Mutating an antibody against a DUF721 protein

The target is a DUF721 domain-containing protein from an unclassified member of the Parcubacteria group. Its site is largely helical, mixing hydrophobic side chains with many charged and polar ones.

Target sequence: MAWIDINKILKSVKSRPQIKDKLKEQIIKKYLQKKRGIRDIVFRKGTLKIKVESTGLFQELFLNKENFRKEINDYLKEDTVEEVVLKRG

Starting antibody Fv: VH: QVQLVQSGGGVVQPRRSLRLSCAASGFSFSFFFMHWVRQAPGKGLEWVAVILGISGETYYADSVKGRFTVSRDNSKNTLYLQMNSLRAEDTSVYYCARLNYVRISRGRSSGMFDTWGQGTLVTVSS VL: QPVLTQPPSASGSPGQRVTISCSGSSSNIGSNDVNWYQQLPGTAPKLLIYSNNQRPSGVPDRFSGSKSGTSASLAISGLQSEDEAVYYCAAADSSRSYAWVFGGGTKLTVL

The two are predicted to dock like this:
Amino acid sequence: MAWIDINKILKSVKSRPQIKDKLKEQIIKKYLQKKRGIRDIVFRKGTLKIKVESTGLFQELFLNKENFRKEINDYLKEDTVEEVVLKRG
Amino acid sequence: QVQLVQSGGGVVQPRRSLRLSCAASGFSFSFFFMHWVRQAPGKGLEWVAVILGISGETYYADSVKGRFTVSRDNSKNTLYLQMNSLRAEDTSVYYCARLNYVRISRGRSSGMFDTWGQGTLVTVSS
Amino acid sequence: QPVLTQPPSASGSPGQRVTISCSGSSSNIGSNDVNWYQQLPGTAPKLLIYSNNQRPSGVPDRFSGSKSGTSASLAISGLQSEDEAVYYCAAADSSRSYAWVFGGGTKLTVL
């Protein structure tokens, strides 16, 4: 898994919050690209919204949201994701 | 009931291999960090290895790196520890444990080993 | 050998209070929450304290934990004979990805 220095990237665009959110969103999408059944990933203002294709995966993620959030934030090297919102599609 | 049931231990000769199993039930196995912790006879607990939930990445204590491999089969809710090139100092009771994170405050989580298997004895002797 | 330092033994009489210390470094206890585990003879460890001072459901309030700097303490008040066990402190190790470290264990004897 390639490591990305998000802090270096964000400093180059520091005065535009929506651009920082879009960059963080792309990094999260890359991290989750191997996890099947997750799509429509959106990140804005600390909230990660994802669409989950099956009821089984929805239930697994719903019960384990904190472990999921922790692993994503570890990849980002900061506590960027404050909330995870799941949608069943 | 959240439960971890272990199997696969025994007596083996040095430089041989053994695979331990840890079957999970009562929780959504695929999103938890799963760990191995061992305890030599009469000694304390020593962390051995982890496999992450999302990425499946693995990390090891220096004492076992290159010899042990953690894997998981989510279709069977089972965690494995493949132990190669076994040495006498690997003699231990091996525990699998679930690392759970709970939210303490905004943006802060705390980890804990909230569920342990019953332990599996591995004895390496000639 | 163990990364976190605990006294090898402790003792007290029924009804008394005992404390068990745990000493680490900036990379473990100094940067991360401390857990305590109780291990009764012949059994797996059991979570006793998490997040420095929190008790999981079913753990009596006579068990309490604290953390200061790079050290932690487990206090057991109102000692009972069933408290006779080995107690381990534990913390994540920020110097290595996802690693955990344990104390050497303290064998508590109830006199």

All structures and binding effects described here are computed predictions, not measurements. Antibody residues are always marked heavy or light, and unmarked residues belong to the target. Numbering runs sequentially along each chain. Each mutant is built on and compared with the reference, the best design so far, initially the starting antibody.

Problem: Heavy G53A adds a methyl group in CDR-H2, where the glycine backbone hydrogen-bonds to E71. Would it likely compromise the antibody's hold on the target?

Solution: Unlikely; the predicted hold stays about the same, and the reference stands. Alanine keeps the backbone bond and adds no contact, so a methyl group seems to fit without reaching anything useful.

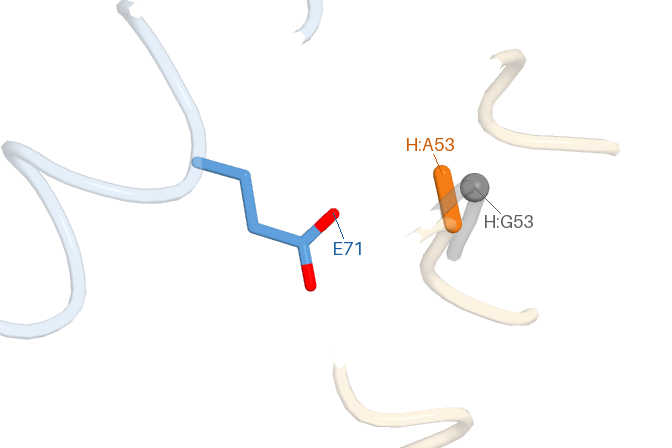
Heavy G53A beside E71, with the old side chain gray, the new one orange and target residues blue. Dashes in these pictures mark polar contacts in a single prediction; a bond that most other predictions lack is treated as absent in the text.

Problem: Heavy G107, in CDR-H3, only grazes R69 and D79. True or false: relative to the reference, heavy G107R would favor binding.

Solution: True, by prediction, and the mutation is carried forward. Arginine lies against D79 and E82, forms a salt bridge with E82 and makes a backbone hydrogen bond to R69. Heavy I54 also gains contact with K35 and I72. A long, positive side chain probably suits these acidic loop residues.

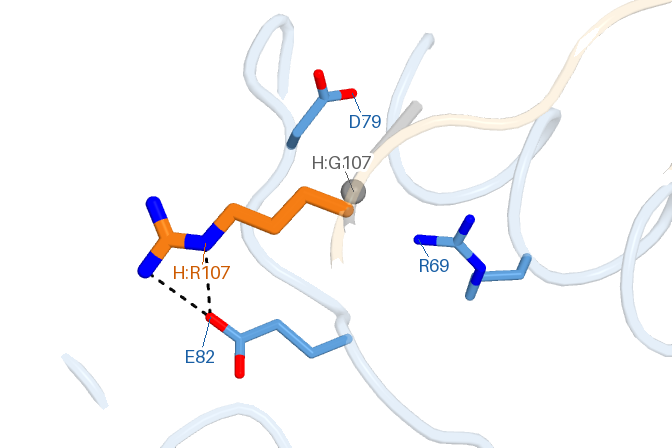
Heavy G107R with R69, D79 and E82.

Problem: Heavy G53M puts methionine in place of the glycine whose backbone bonds to E71. Tag the mutant with one of: better, worse, tie.

Solution: Better in the model, so it becomes the reference. Methionine keeps the E71 bond, packs against N67 and F68 and makes a backbone bond to K35, while heavy I54 loses its bond to K35 and heavy S109 its bond to R69. The likely advantage is reach, since methionine touches surface that alanine does not.

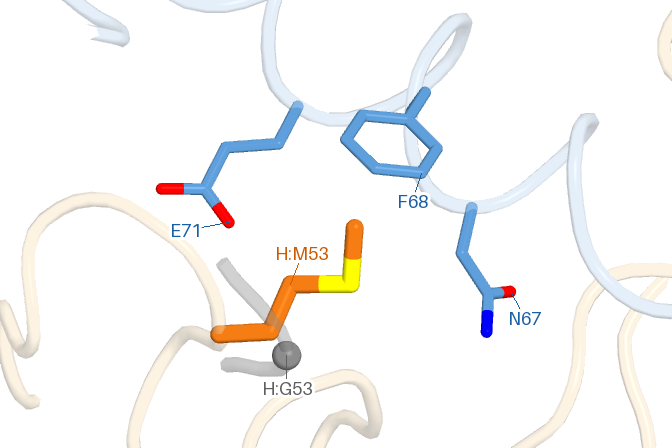
Heavy G53M with N67, F68 and E71.

Problem: Heavy F33, in CDR-H1, rests on K70 and E71, and heavy L52, in CDR-H2, on E71. Would heavy F33H + heavy L52P likely compromise the hold?

Solution: Yes, the predicted hold weakens, and neither mutation is kept. Histidine hydrogen-bonds to E71, but proline scarcely reaches it. Heavy F31 leaves K35 and L57, and heavy I54 trades L32 for Y75. Lost packing or a loop distorted by proline could be responsible, but the two mutations cannot be judged separately.

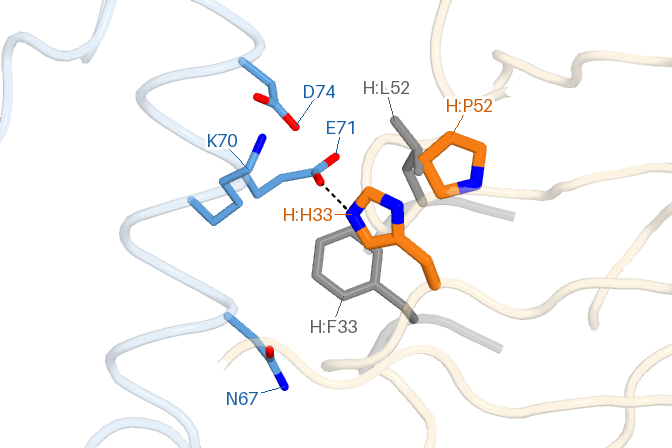
Heavy F33H + heavy L52P with N67, K70, E71 and D74.

Problem: Heavy L52R replaces the leucine lying against E71 with a positive residue. True or false: this would favor binding.

Solution: False; it is predicted to disfavor binding, and leucine stays. Arginine packs against E71, forms a salt bridge with it and bonds to its backbone, but heavy M53 and heavy S55 lose hydrogen bonds to that same glutamate. The new charge pair appears to displace existing interactions.

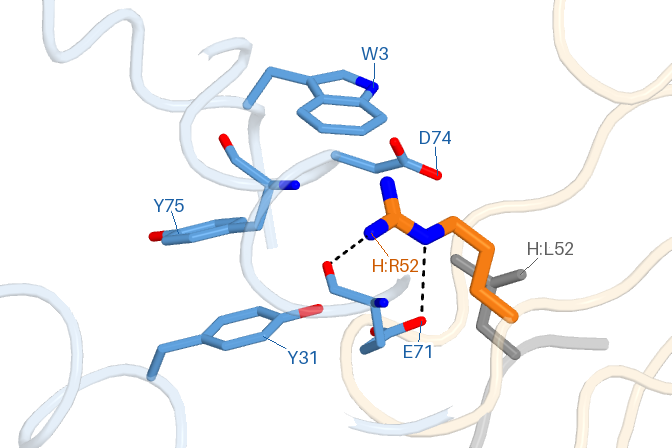
Heavy L52R with Y31, E71, D74 and Y75.

Problem: Heavy I54, in CDR-H2, nestles among Y31, L32, F68, E71 and I72, with a backbone bond to E71. Tag heavy I54F as better, worse or tie.

Solution: Worse, as computed, so the reference is unchanged. Phenylalanine keeps the backbone bond and reaches K35, but stops packing against E71 and I72. Its flat ring probably fits this largely hydrophobic patch less well than branched isoleucine.

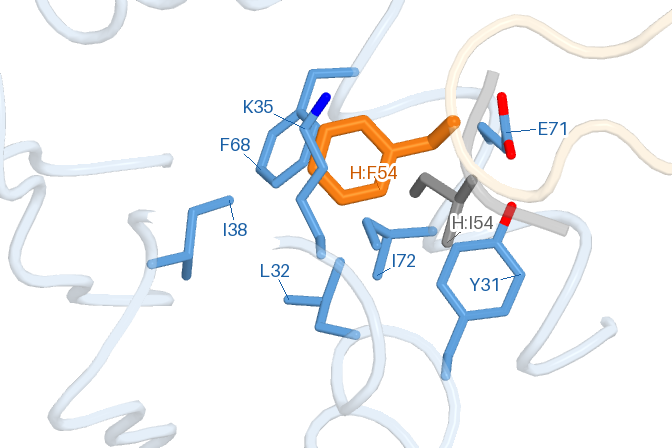
Heavy I54F with Y31, L32, K35, F68, E71 and I72.

Problem: Heavy L52 touches E71, and heavy R103, in CDR-H3, forms a salt bridge with E66. Would heavy L52R + heavy R103Y likely compromise the hold?

Solution: Yes, the modelled hold loosens, and the pair is dropped. Heavy R52 again pairs with E71 as heavy S55 loses a hydrogen bond there. Tyrosine gives up the salt bridge and merely brushes E66 and R69. Heavy L52R is unfavorable alone, so this mutant does not establish the tyrosine's share.

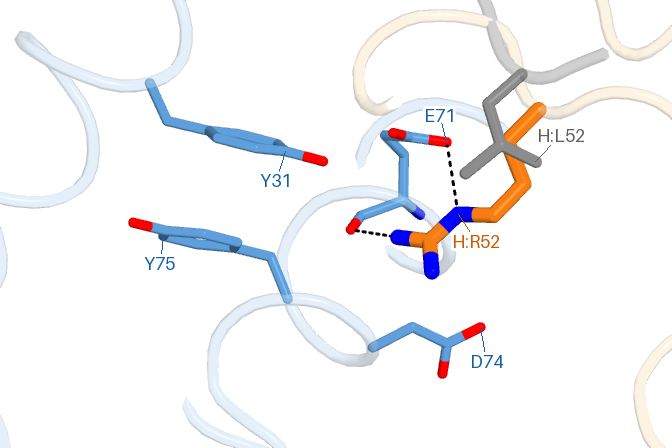
Heavy L52R with Y31, E71, D74 and Y75.

Problem: Heavy N100, in CDR-H3, hydrogen-bonds to N67. True or false: heavy N100D would favor binding.

Solution: False; predicted binding is essentially unaffected, and asparagine stays. Aspartate also bonds to N67, although heavy F31 slips off K35. Either an amide or a carboxylate can accept a hydrogen bond, which may explain the tolerance.

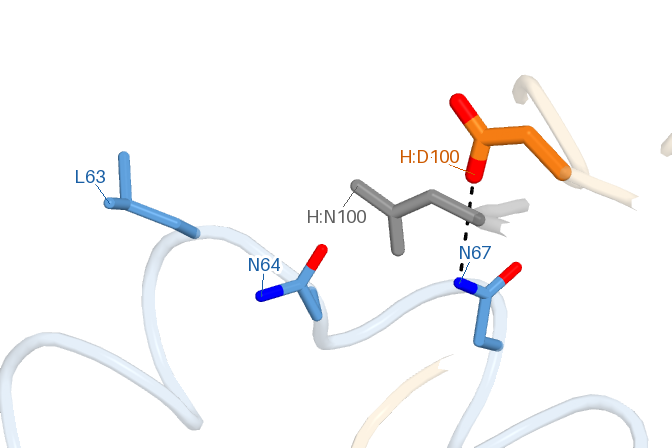
Heavy N100D with L63, N64 and N67.

Problem: Heavy F31, in CDR-H1, lies against K35, L57 and L61, while heavy S105, in CDR-H3, has no lasting target contact. Tag heavy F31L + heavy S105N as better, worse or tie.

Solution: A predicted tie, leaving the reference in place. Leucine touches E60, L61 and N64 and makes a backbone bond to N67, while asparagine finds no steady partner. One set of contacts plausibly substitutes for another.

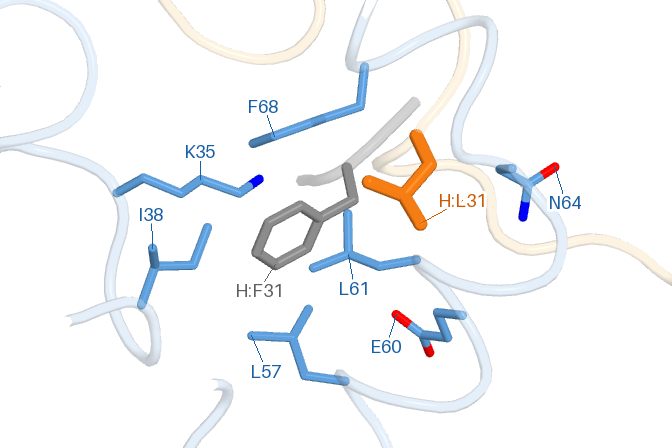
Heavy F31L with K35, L57, E60, L61 and N64.

Problem: Heavy F32, in CDR-H1, leans on N64, and heavy V102, in CDR-H3, hardly meets E66. Would heavy F32H + heavy V102T likely compromise the hold?

Solution: Unlikely; the hold is predicted to tighten, and both mutations enter the reference. Histidine hydrogen-bonds to N64, threonine remains at the fringe of E66, and heavy R106 settles against E82. A polar ring may suit the N64 amide better, though neither mutation is tested alone.

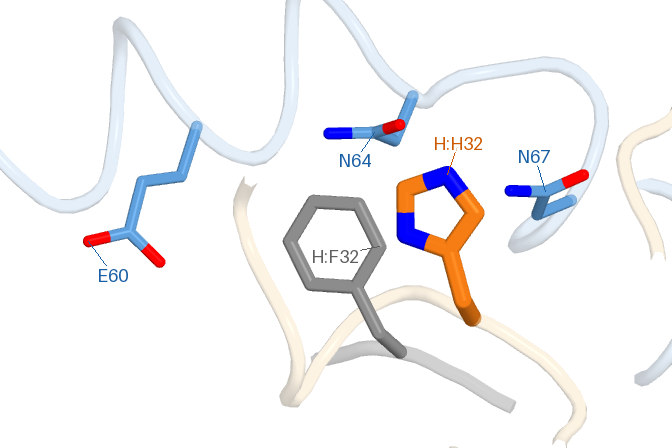
Heavy F32H with E60, N64 and N67.

Problem: Heavy M53 packs against N67 and F68, with a backbone bond to E71. Heavy R107 contacts R69 and D79 and pairs with E82. True or false: heavy M53Q + heavy R107G would favor binding.

Solution: False; computed binding suffers, and the reference stands. Glutamine bonds to K35, N67 and E71 but leaves F68. Glycine retains only a faint touch on D79, and heavy R103 loses its E66 salt bridge. The mutant removes two earlier favorable residues, so both losses may contribute.

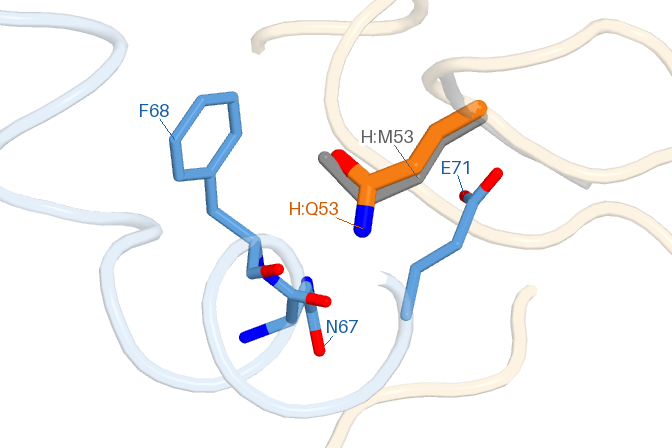
Heavy M53Q with N67, F68 and E71.

Problem: Heavy F33 now rests on N67, K70 and E71. Heavy S55, in CDR-H2, touches Y31 and hydrogen-bonds to Y31 and E71. Tag heavy F33L + heavy S55R as better, worse or tie.

Solution: Better, by prediction, and both are kept. Leucine only skims E71, and arginine lies against Y31 without the serine's hydrogen bonds. Elsewhere, heavy H32 and heavy Y101 gain contact with N67, while heavy I54 leaves I72. A closer fit around N67 may help, but the contacts do not clearly explain the gain or assign it to either mutation.

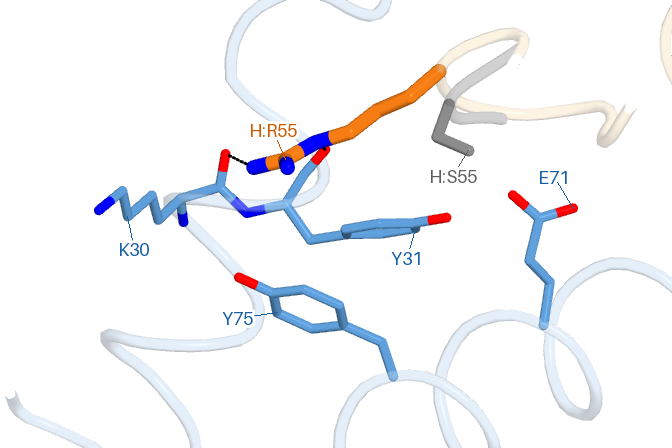
Heavy S55R with K30, Y31, E71 and Y75.

Problem: In this reference, heavy I54 packs against Y31, L32, F68 and E71 and keeps its backbone bond to E71. Would heavy I54F likely compromise the hold here?

Solution: Yes, the predicted hold is far weaker, and isoleucine stays. The ring again trades packing against E71 for K35, while heavy R107 loses its backbone bond to R69 and heavy S109 its packing against E66. The extra bulk may shift the antibody enough to disturb CDR-H3.

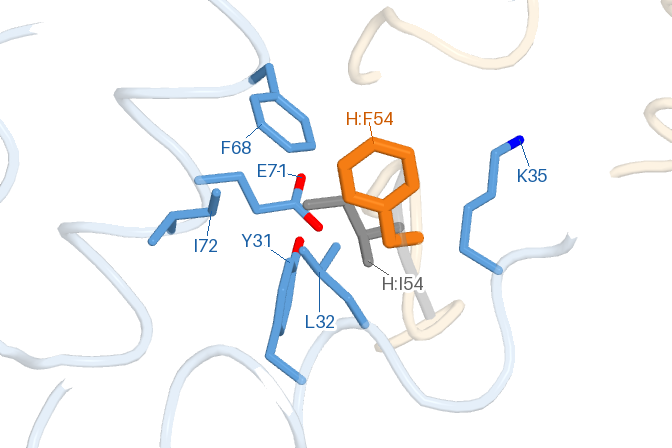
Heavy I54F with Y31, L32, K35, F68 and E71.

Problem: Heavy S109, in CDR-H3, hydrogen-bonds to E66 and R69 and sits against E66 and K70. True or false: heavy S109Y would favor binding.

Solution: False; it is expected to disfavor binding strongly and is discarded. Tyrosine bonds to R69 and N73 and packs against R69 and K70, but loses E66. Heavy R107 gives up its R69 bond and E82 packing, and heavy H32 its N67 bond. A large ring probably crowds a place where serine fits closely.

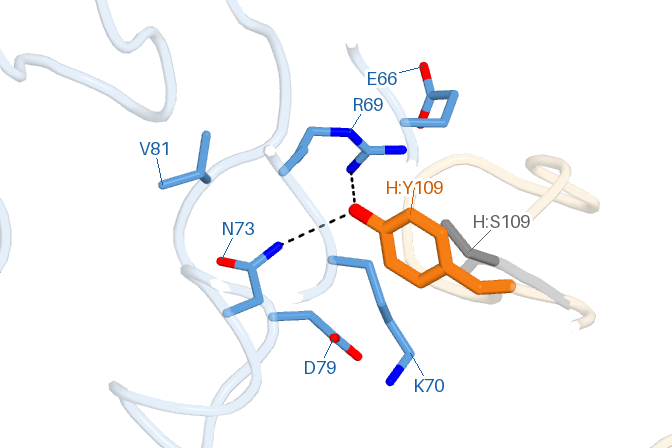
Heavy S109Y with E66, R69, K70 and N73.

Problem: Heavy R103 now forms salt bridges with E66 and E83, bonds to the E82 backbone and lies against E66 and the like-charged R69. Tag heavy R103Y as better, worse or tie.

Solution: Worse, by a large predicted margin, so arginine remains. Tyrosine still packs against E66 and R69, but the salt bridges and backbone bond vanish, and heavy R107 and heavy S109 lose bonds to R69. Pairing with the acids appears to outweigh any repulsion from R69.

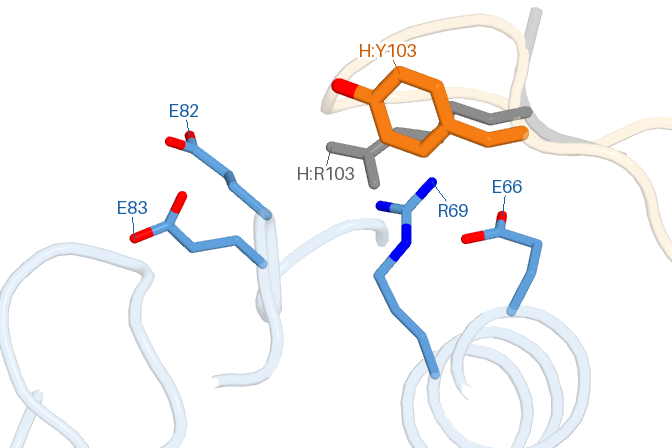
Heavy R103Y with E66, R69, E82 and E83.

Problem: Heavy S28, in CDR-H1, sits against E60. Would heavy S28K likely compromise the hold?

Solution: Yes, the computed hold weakens, and serine stays. Lysine touches E60 without forming a salt bridge, and no other contact changes, so the contacts leave this loss unexplained.

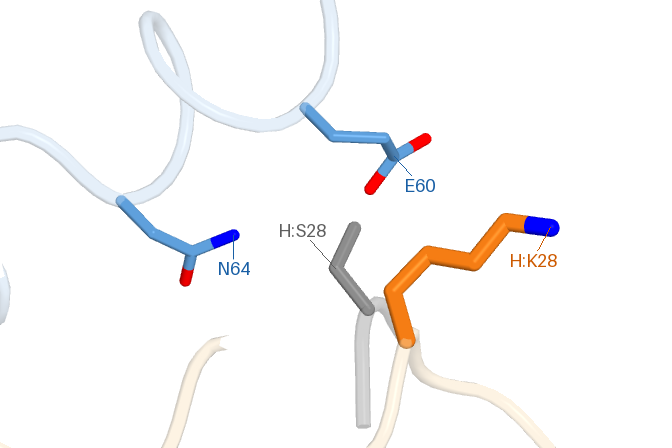
Heavy S28K with E60 and N64.

The best design overall carries heavy F32H + heavy F33L + heavy G53M + heavy S55R + heavy V102T + heavy G107R. It is predicted to bind far better than the starting antibody, and its interface is modelled with confidence.

Final sequence: VH: QVQLVQSGGGVVQPRRSLRLSCAASGFSFSFHLMHWVRQAPGKGLEWVAVILMIRGETYYADSVKGRFTVSRDNSKNTLYLQMNSLRAEDTSVYYCARLNYTRISRRRSSGMFDTWGQGTLVTVSS VL: QPVLTQPPSASGSPGQRVTISCSGSSSNIGSNDVNWYQQLPGTAPKLLIYSNNQRPSGVPDRFSGSKSGTSASLAISGLQSEDEAVYYCAAADSSRSYAWVFGGGTKLTVL

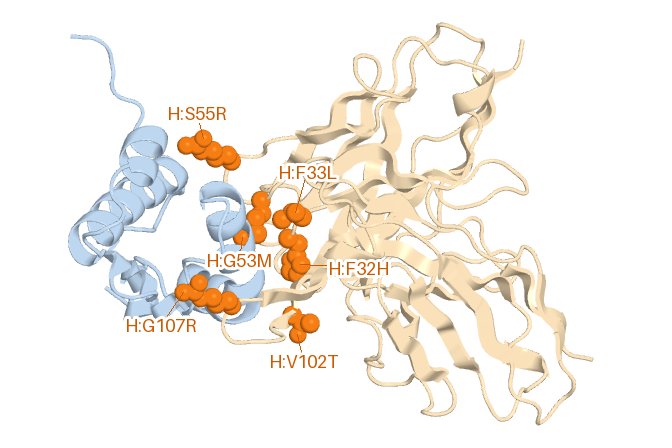
The final complex, with the target pale blue, the antibody pale orange and side chains that differ from the start as orange spheres.

The predictions favor an interface carried by the heavy chain, with light Y98 adding contact at D74. In CDR-H3, they favor arginine at heavy 103, facing E66 and E83, and at heavy 107, facing D79 and E82, along with a small polar residue at heavy 109. In CDR-H2, they favor hydrophobic packing: a long methionine at heavy 53 against N67 and F68, and a branched isoleucine at heavy 54 against Y31, L32 and F68.

Around N64 and N67, the favored design offers hydrogen bonds from heavy H32 and heavy N100, with packing from heavy F31 and heavy Y101 alongside. Heavy F32H + heavy V102T and heavy F33L + heavy S55R are supported only as pairs. The predictions argue against phenylalanine at heavy 54, tyrosine at heavy 103 or heavy 109, arginine at heavy 52 and lysine at heavy 28. As those last two show, a nearby glutamate is not enough reason to add a positive charge.